Designing a minibinder for a Mor transcription activator domain

The target is a Mor transcription activator domain-containing protein from Lactobacillaceae.

Target sequence: MDKEEIDIEALHSFYKELQNLIGLESMLKVHDHYKGSQLVIPSHLYDRKIAATKIIEQYNGRNSRELARKYGYSQKWVSDNLRKAREKGTPVADCKK

Starting binder sequence: GPLKPGQKVVTVTADAKMNIEMNGAADANVDKAAAKDTVRRIIRERAQDPDTEDEHYTFTFIFDKDGNPISARVIIRDEDGDVEEEAVILFLPQ

The predicted pose of the binder on its target:
Amino acid sequence: MDKEEIDIEALHSFYKELQNLIGLESMLKVHDHYKGSQLVIPSHLYDRKIAATKIIEQYNGRNSRELARKYGYSQKWVSDNLRKAREKGTPVADCKK
Amino acid sequence: GPLKPGQKVVTVTADAKMNIEMNGAADANVDKAAAKDTVRRIIRERAQDPDTEDEHYTFTFIFDKDGNPISARVIIRDEDGDVEEEAVILFLPQ
Repeated sequence: MDKEEIDIEALHSFYKELQNLIGLESMLKVHDHYKGSQLVIPSHLYDRKIAATKIIEQYNGRNSRELARKYGYSQKWVSDNLRKAREKGTPVADCKK
Repeated sequence: GPLKPGQKVVTVTADAKMNIEMNGAADANVDKAAAKDTVRRIIRERAQDPDTEDEHYTFTFIFDKDGNPISARVIIRDEDGDVEEEAVILFLPQ
């Protein structure tokens, strides 16, 4: 879409707010690609299954809190995934103090 | 945040077997079919992962004054009630 033809004041409020956030050109791509459809926006930035894999790989016995913060999950969720991985026989570092 | 004038809230609960119950403005002029279609689509897509068969869903739909859905929030819980996933669904205007 040609940007010089866009009347910002006339934009639908959703697209006006979106262009304020991400810019006109990016908003027009969203409109062109997704207009009239549904967008699902998960609360977690990282995919749950991939995050679990990464946490298991990066756990060193002491860093569960840091991993929870990094991937945006709870410490309980991190601990649960480490436990489940151990139950399946995946090598996981022992908890250290 | 508070609802805008004319907006309506409907809560829809469901399980992975598509047992769907609507609460709230159920007798209001809202597009119930659009809400149920959205619920079924979300559950069907998630069901591709067999680990989700015991999950429970809570959707909170917001409809405009004309009864069209504008947004929804979904909270997905496991059999123990722990939150597995949370998302916002935006119904993008034309």

All structures and binding effects described here are computed, and none has been measured.

What does E84D/V88Y/F91R do to the starting design? This mutant is expected to hurt binding. All three positions lie on the binder's fifth strand, which pairs with a target strand. Asp84 keeps a backbone hydrogen bond to the target's Arg48 but loses the salt bridge that the longer Glu84 made. Tyr88 retains the backbone pairing with the target's Ile41, and Arg91 rests against its Gln38 as Phe91 did. The lost salt bridge is a plausible cause, though the mutations are not tested separately.

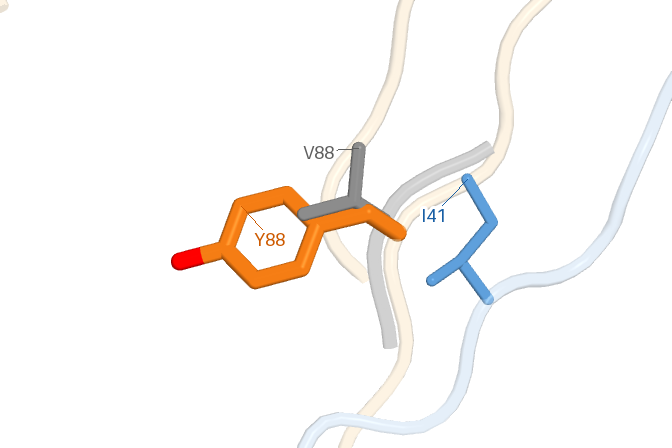
V88Y beside the target's Ile41, with the old side chain in gray, the new one in orange and target residues in blue. Each close-up shows one of several predicted models, with close polar atoms joined by dashes; the discussion ignores those that don't recur across predictions.

How does P93L fare? It is expected to hurt a great deal. Pro93, in the loop after that strand, nestles against the target's His12, Phe14 and Tyr15, with backbone hydrogen bonds to Tyr15 and Gly36. Leu93 only leans on Gly36, and the binder's Gln94 loses its contact there. Proline's rigid ring probably holds the tail in a shape that fits.

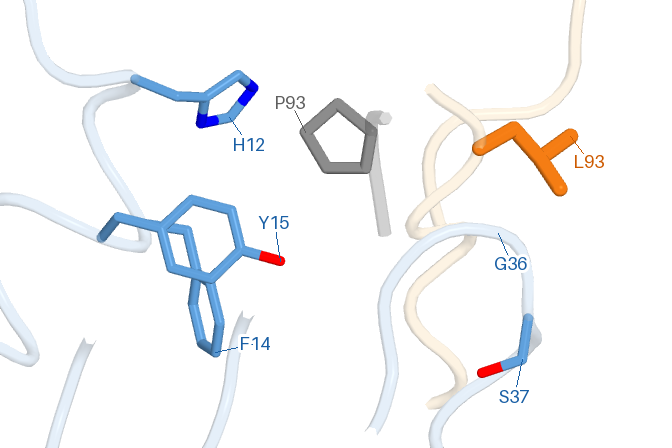
P93L with the target's His12, Phe14, Tyr15, Gly36 and Ser37.

What about Q94S, at the binder's last residue? The prediction is essentially unchanged. Ser94 trades glutamine's contact with the target's Gly36 for a backbone hydrogen bond to its His31. The starting design remains the running best.

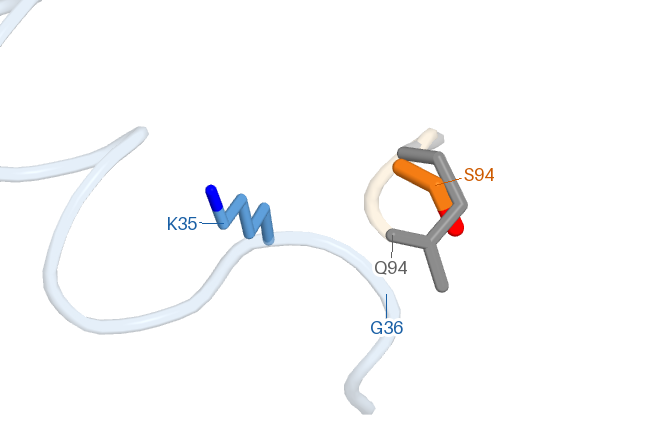
Q94S near the target's Lys35 and Gly36.

Does L90F make a difference? It is expected to be about neutral and is not kept. Like leucine, Phe90 lies against the target's hydrophobic Phe14 and Ile41 and pairs with the backbone of Leu39. The binder's Ile89 gains contact with the target's Val40 while Pro93 loses Phe14 and Tyr15, so gain and loss may cancel.

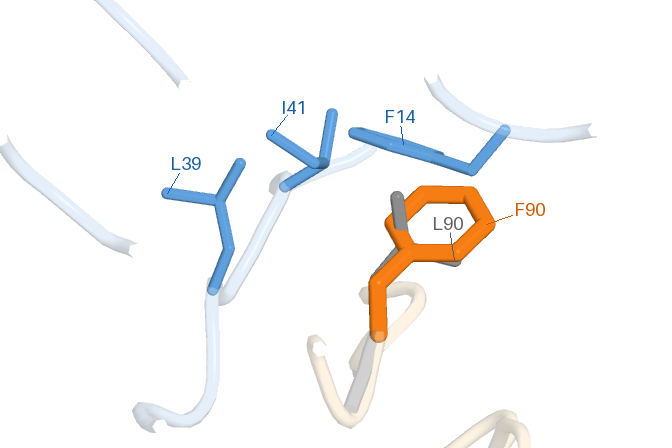
L90F with the target's Phe14, Leu39 and Ile41.

What follows from E86F, earlier in the same strand? This mutation is expected to hurt. Phe86 preserves glutamate's backbone hydrogen bonds and close contact with the target's Ser43, so the contacts do not explain the decline.

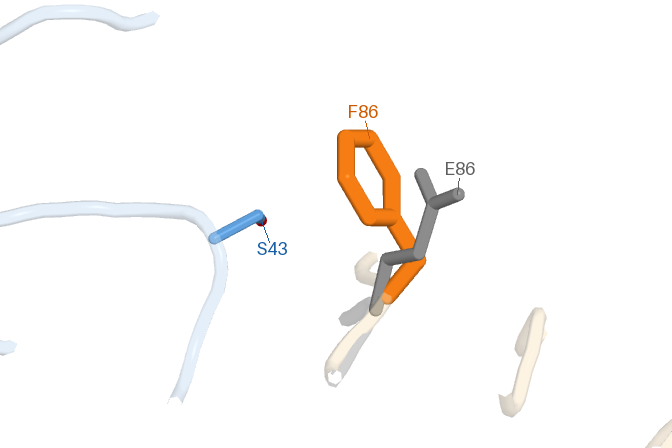
E86F beside the target's Ser43.

How does L90I/F91Y/P93N compare? Together these are expected to hurt. Ile90 keeps the backbone pairing but no longer reaches the target's Phe14 and Ile41, while Tyr91 still lies against its Gln38. Asn93 gives up proline's hydrogen bonds and aromatic neighbors, touching only Gly36, which Gln94 leaves. Either position 90 or 93 could account for the loss.

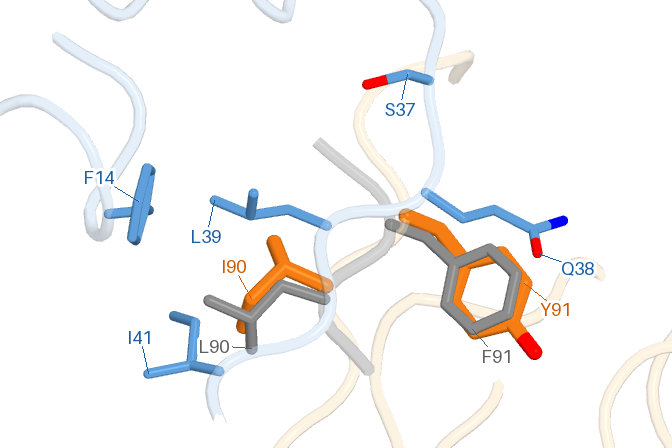
L90I and F91Y with the target's Phe14, Ser37, Gln38, Leu39 and Ile41.

And Q94L? No real change is expected. Leu94 touches the target's Gly36 just as glutamine does. With serine also tolerated, this terminal side chain seems to matter little.

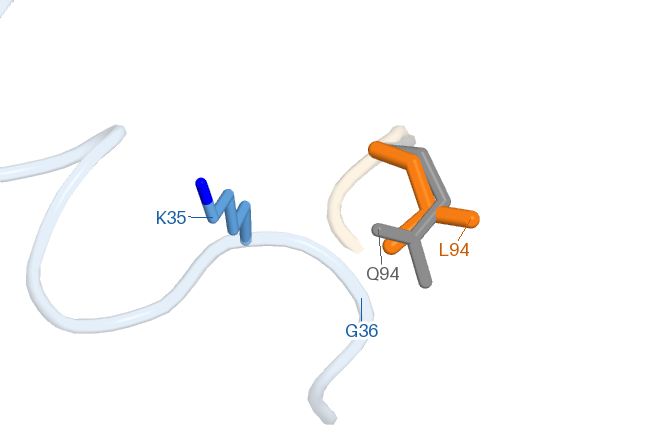
Q94L near the target's Lys35 and Gly36.

What happens with A87G? Binding is predicted to suffer. Ala87, on the pairing strand, only grazes the target's Val40 through Ser43, and glycine loses the faint touch on Val40. Glycine's flexibility may also loosen the strand.

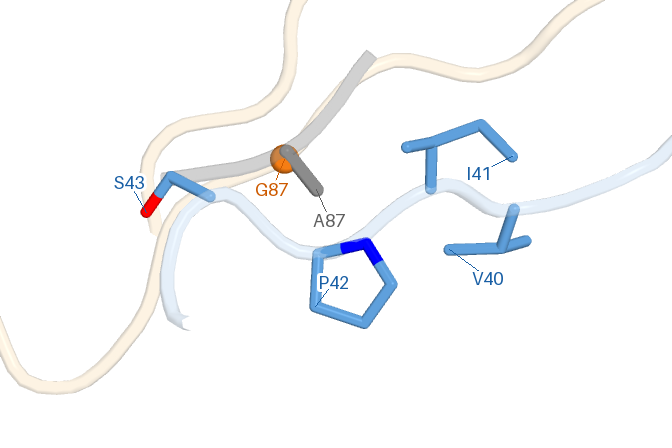
A87G opposite the target's Val40, Ile41, Pro42 and Ser43.

Where does E85S/E86R/L90F lead? It is expected to help, and becomes the running best with all three mutations carried forward. Ser85, like the glutamate before it, sits at the fringe of the interface. Arg86 keeps the backbone hydrogen bonds to the target's Ser43 but is less snug against it, and Phe90 covers Phe14 and Ile41 as leucine did.

Elsewhere, the binder's Asp49 gains a salt bridge to the target's Arg48, and Asp78 and Asp80 gain bridges to its Lys76. Glu84 loses its backbone bond to Arg48, and Pro93 loses Phe14 and its hydrogen bond to Tyr15. The new charge pairs may explain the gain, but this mutant cannot assign it to any one mutation.

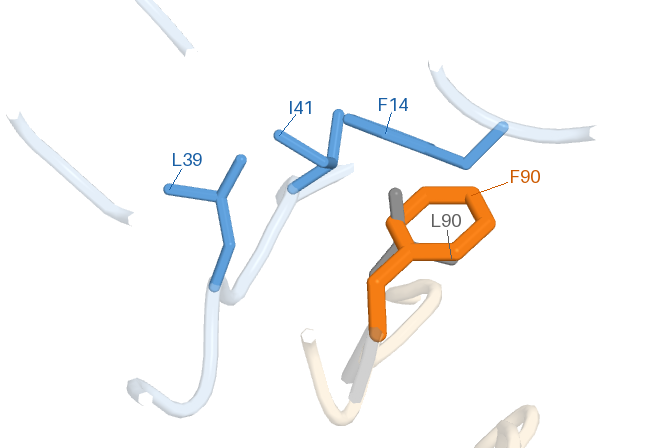
L90F with the target's Phe14, Leu39 and Ile41.

What does E84H do to the new running best? It is expected to hurt. Here Glu84 forms a salt bridge with the target's Arg48, a hydrogen bond to Trp77 and a backbone bond to His44. His84 only touches and hydrogen bonds to Arg48, and the binder's Asp49 loses its bridge to that arginine. A largely neutral ring probably suits this basic patch less well than a carboxylate.

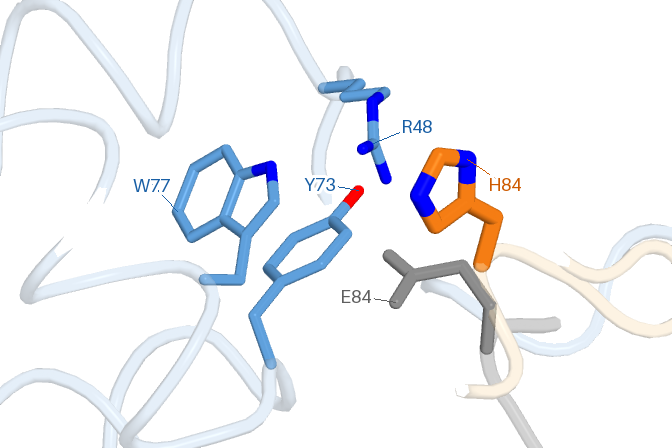
E84H with the target's Arg48, Tyr73 and Trp77.

How does T52Q/F90L/P93S turn out? This combination is expected to hurt badly. Loop residue 52 hardly meets the target's Arg48 either way, and Leu90 makes the same contacts as phenylalanine. Ser93, however, loses proline's contact with His12 and its backbone bond to Gly36. The binder's Leu92 also leaves the target's Tyr34, Gln94 leaves Gly36, and the Asp49 bridge to Arg48 breaks. The tail appears to loosen, although position 90 may share the blame.

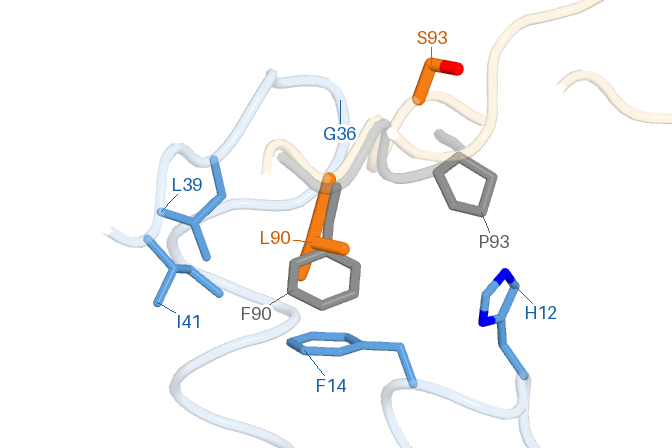
F90L and P93S with the target's His12, Phe14, Gly36, Leu39 and Ile41.

What comes of E55R/F90M/P93T? Weaker binding is predicted. Loop residue Glu55 is only marginally near the target's Arg48, whereas Arg55 brings a positive charge close to its Lys84. Met90 reaches Phe14 but not Ile41, and Thr93 loses the same tail contacts as serine. The binder's Glu84 also loses its salt bridge to Arg48. Any of the three mutations could contribute.

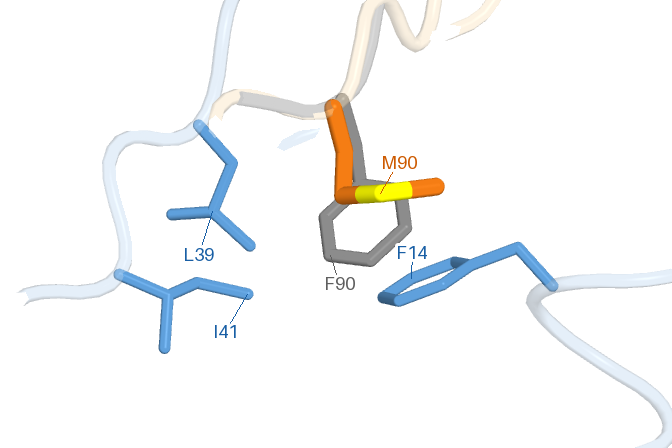
F90M with the target's Phe14, Leu39 and Ile41.

What is the effect of R86N? It is expected to hurt severely. Asn86 keeps the backbone bonds to the target's Ser43 and sits closer against it, and Pro93 even gains contacts with Tyr15. But the binder's Asp49 loses its bridge to Arg48, and Asp78 and Asp80 lose theirs to Lys76. The cost seems to arise in these loops, away from the mutation.

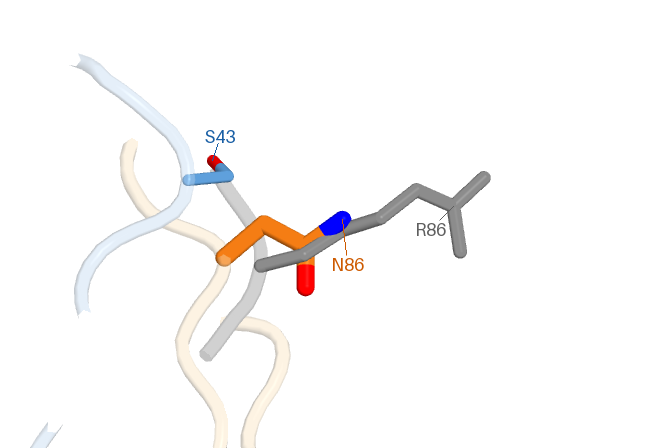
R86N beside the target's Ser43.

What does F90L do alone? A large loss is expected. Leu90 still contacts the target's Phe14 and Ile41, and Pro93 regains Phe14 and Tyr15, but Ile89 leaves Val40 and Asp49 loses its bridge to Arg48. Phenylalanine, neutral in the starting design, therefore matters alongside Ser85 and Arg86, perhaps because its larger ring influences how the whole binder sits.

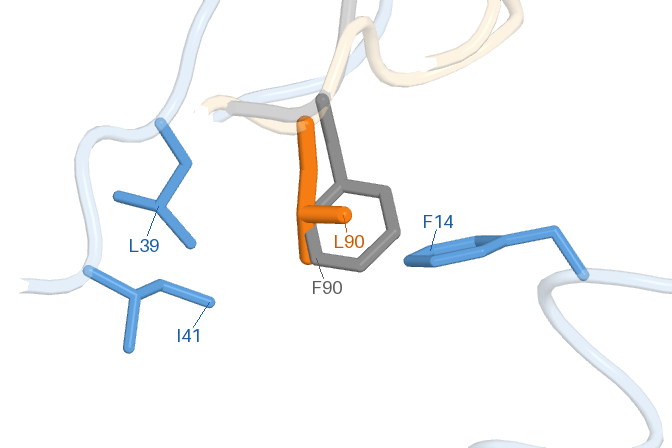
F90L with the target's Phe14, Leu39 and Ile41.

How does R46M/D80S/V88W perform? It is expected to hurt. Met46, in the binder's first helix, replaces a like-charge encounter with the target's Arg48 by a backbone hydrogen bond. Trp88 keeps the pairing with Ile41 and adds contact with Ser43, while the binder's Ile42 and Gln48 gain contacts too. However, Ser80 cannot keep aspartate's salt bridge to Lys76, and the Asp49 bridge to Arg48 also goes. The lost charge pairs may outweigh the additions.

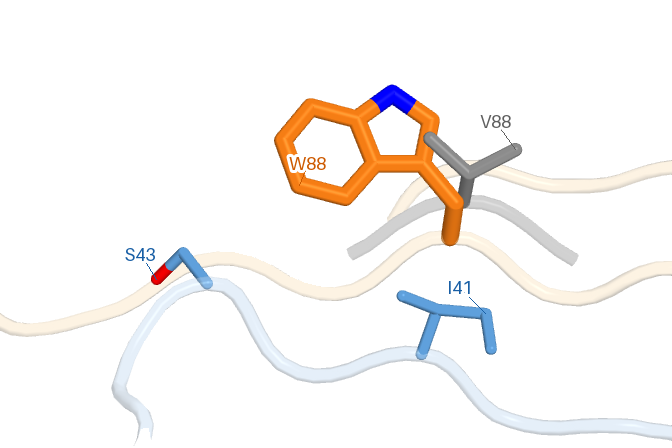
V88W with the target's Ile41 and Ser43.

What about R86W? This mutation is expected to help, and it joins the running best. Trp86 retains the backbone bonds to the target's Ser43 and adds close contact with it, while the binder's Ser85 gains a hydrogen bond to the same serine. That new bond may be the advantage, since phenylalanine and asparagine also lay against Ser43 yet fared worse than the residues they replaced.

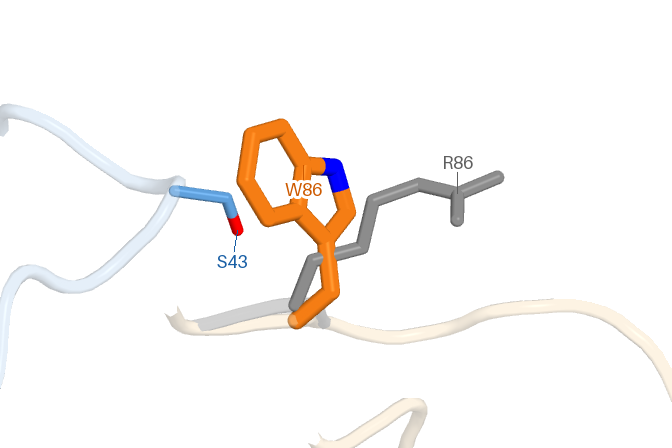
R86W beside the target's Ser43.

What does D15N/S85E/A87L bring? It is expected to hurt greatly. Position 15, on the binder's first strand, has no lasting target contact either way. The binder shifts, so that Glu85 pairs with the backbone of the target's Ser43 and Leu87 with Ile41, roles previously held by residues 86 and 88. Trp86 moves onto Val40 and Pro42, and salt bridges from the binder's Asp49, Asp51 and Asp78 to the target's Arg48, Lys84 and Lys76 disappear. The strand seems to slip out of register, though no single mutation can be blamed.

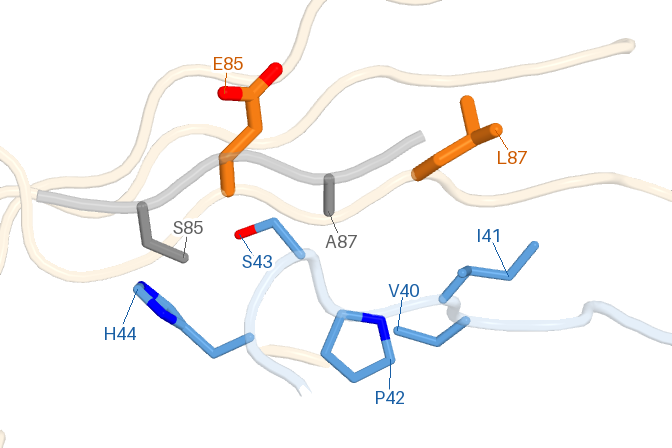
A87L and S85E with the target's Val40, Ile41, Pro42, Ser43 and His44.

The best design overall carries E85S/E86W/L90F relative to the start. It is predicted to bind far better, with a confidently modelled interface.

Final binder sequence: GPLKPGQKVVTVTADAKMNIEMNGAADANVDKAAAKDTVRRIIRERAQDPDTEDEHYTFTFIFDKDGNPISARVIIRDEDGDVESWAVIFFLPQ

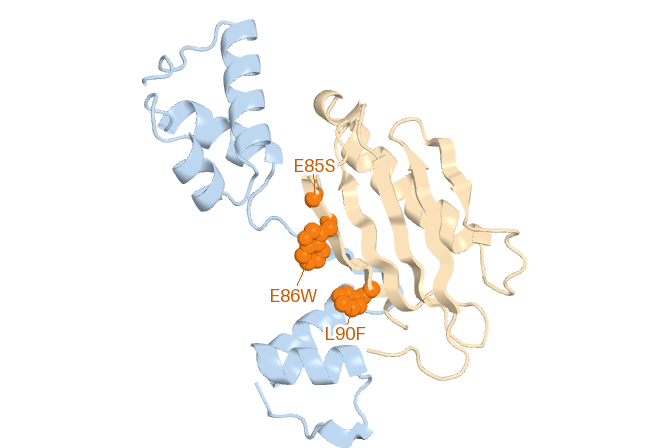
The final complex, with the target in pale blue, the binder in pale orange and side chains that differ from the start as orange spheres.

The predictions favor a binder strand whose residues 86, 88, 90 and 92 pair with the target's backbone from Ser43 to Gly36. They favor Ser85 and Trp86 beside Ser43, alanine at 87, phenylalanine at 90 against Phe14 and Ile41, and a rigid proline at 93. Hydrophobic Ile89 and Leu92 add packing, while Thr38, Arg41 and Phe91 meet the target's Gln38. Acidic binder residues suit the target's basic surface: Asp49 at Arg48 and Lys49, Asp51 at Lys84, and Asp78, Asp80 and Asp82 at Lys76, with Glu84 bonding to Trp77. Position 94 appears tolerant. The predictions argue against replacing Pro93 or Glu84, putting glycine at 87, shrinking Phe90 once Ser85 and its neighbor are in place, and making changes that shift the strand's register or break the loop salt bridges.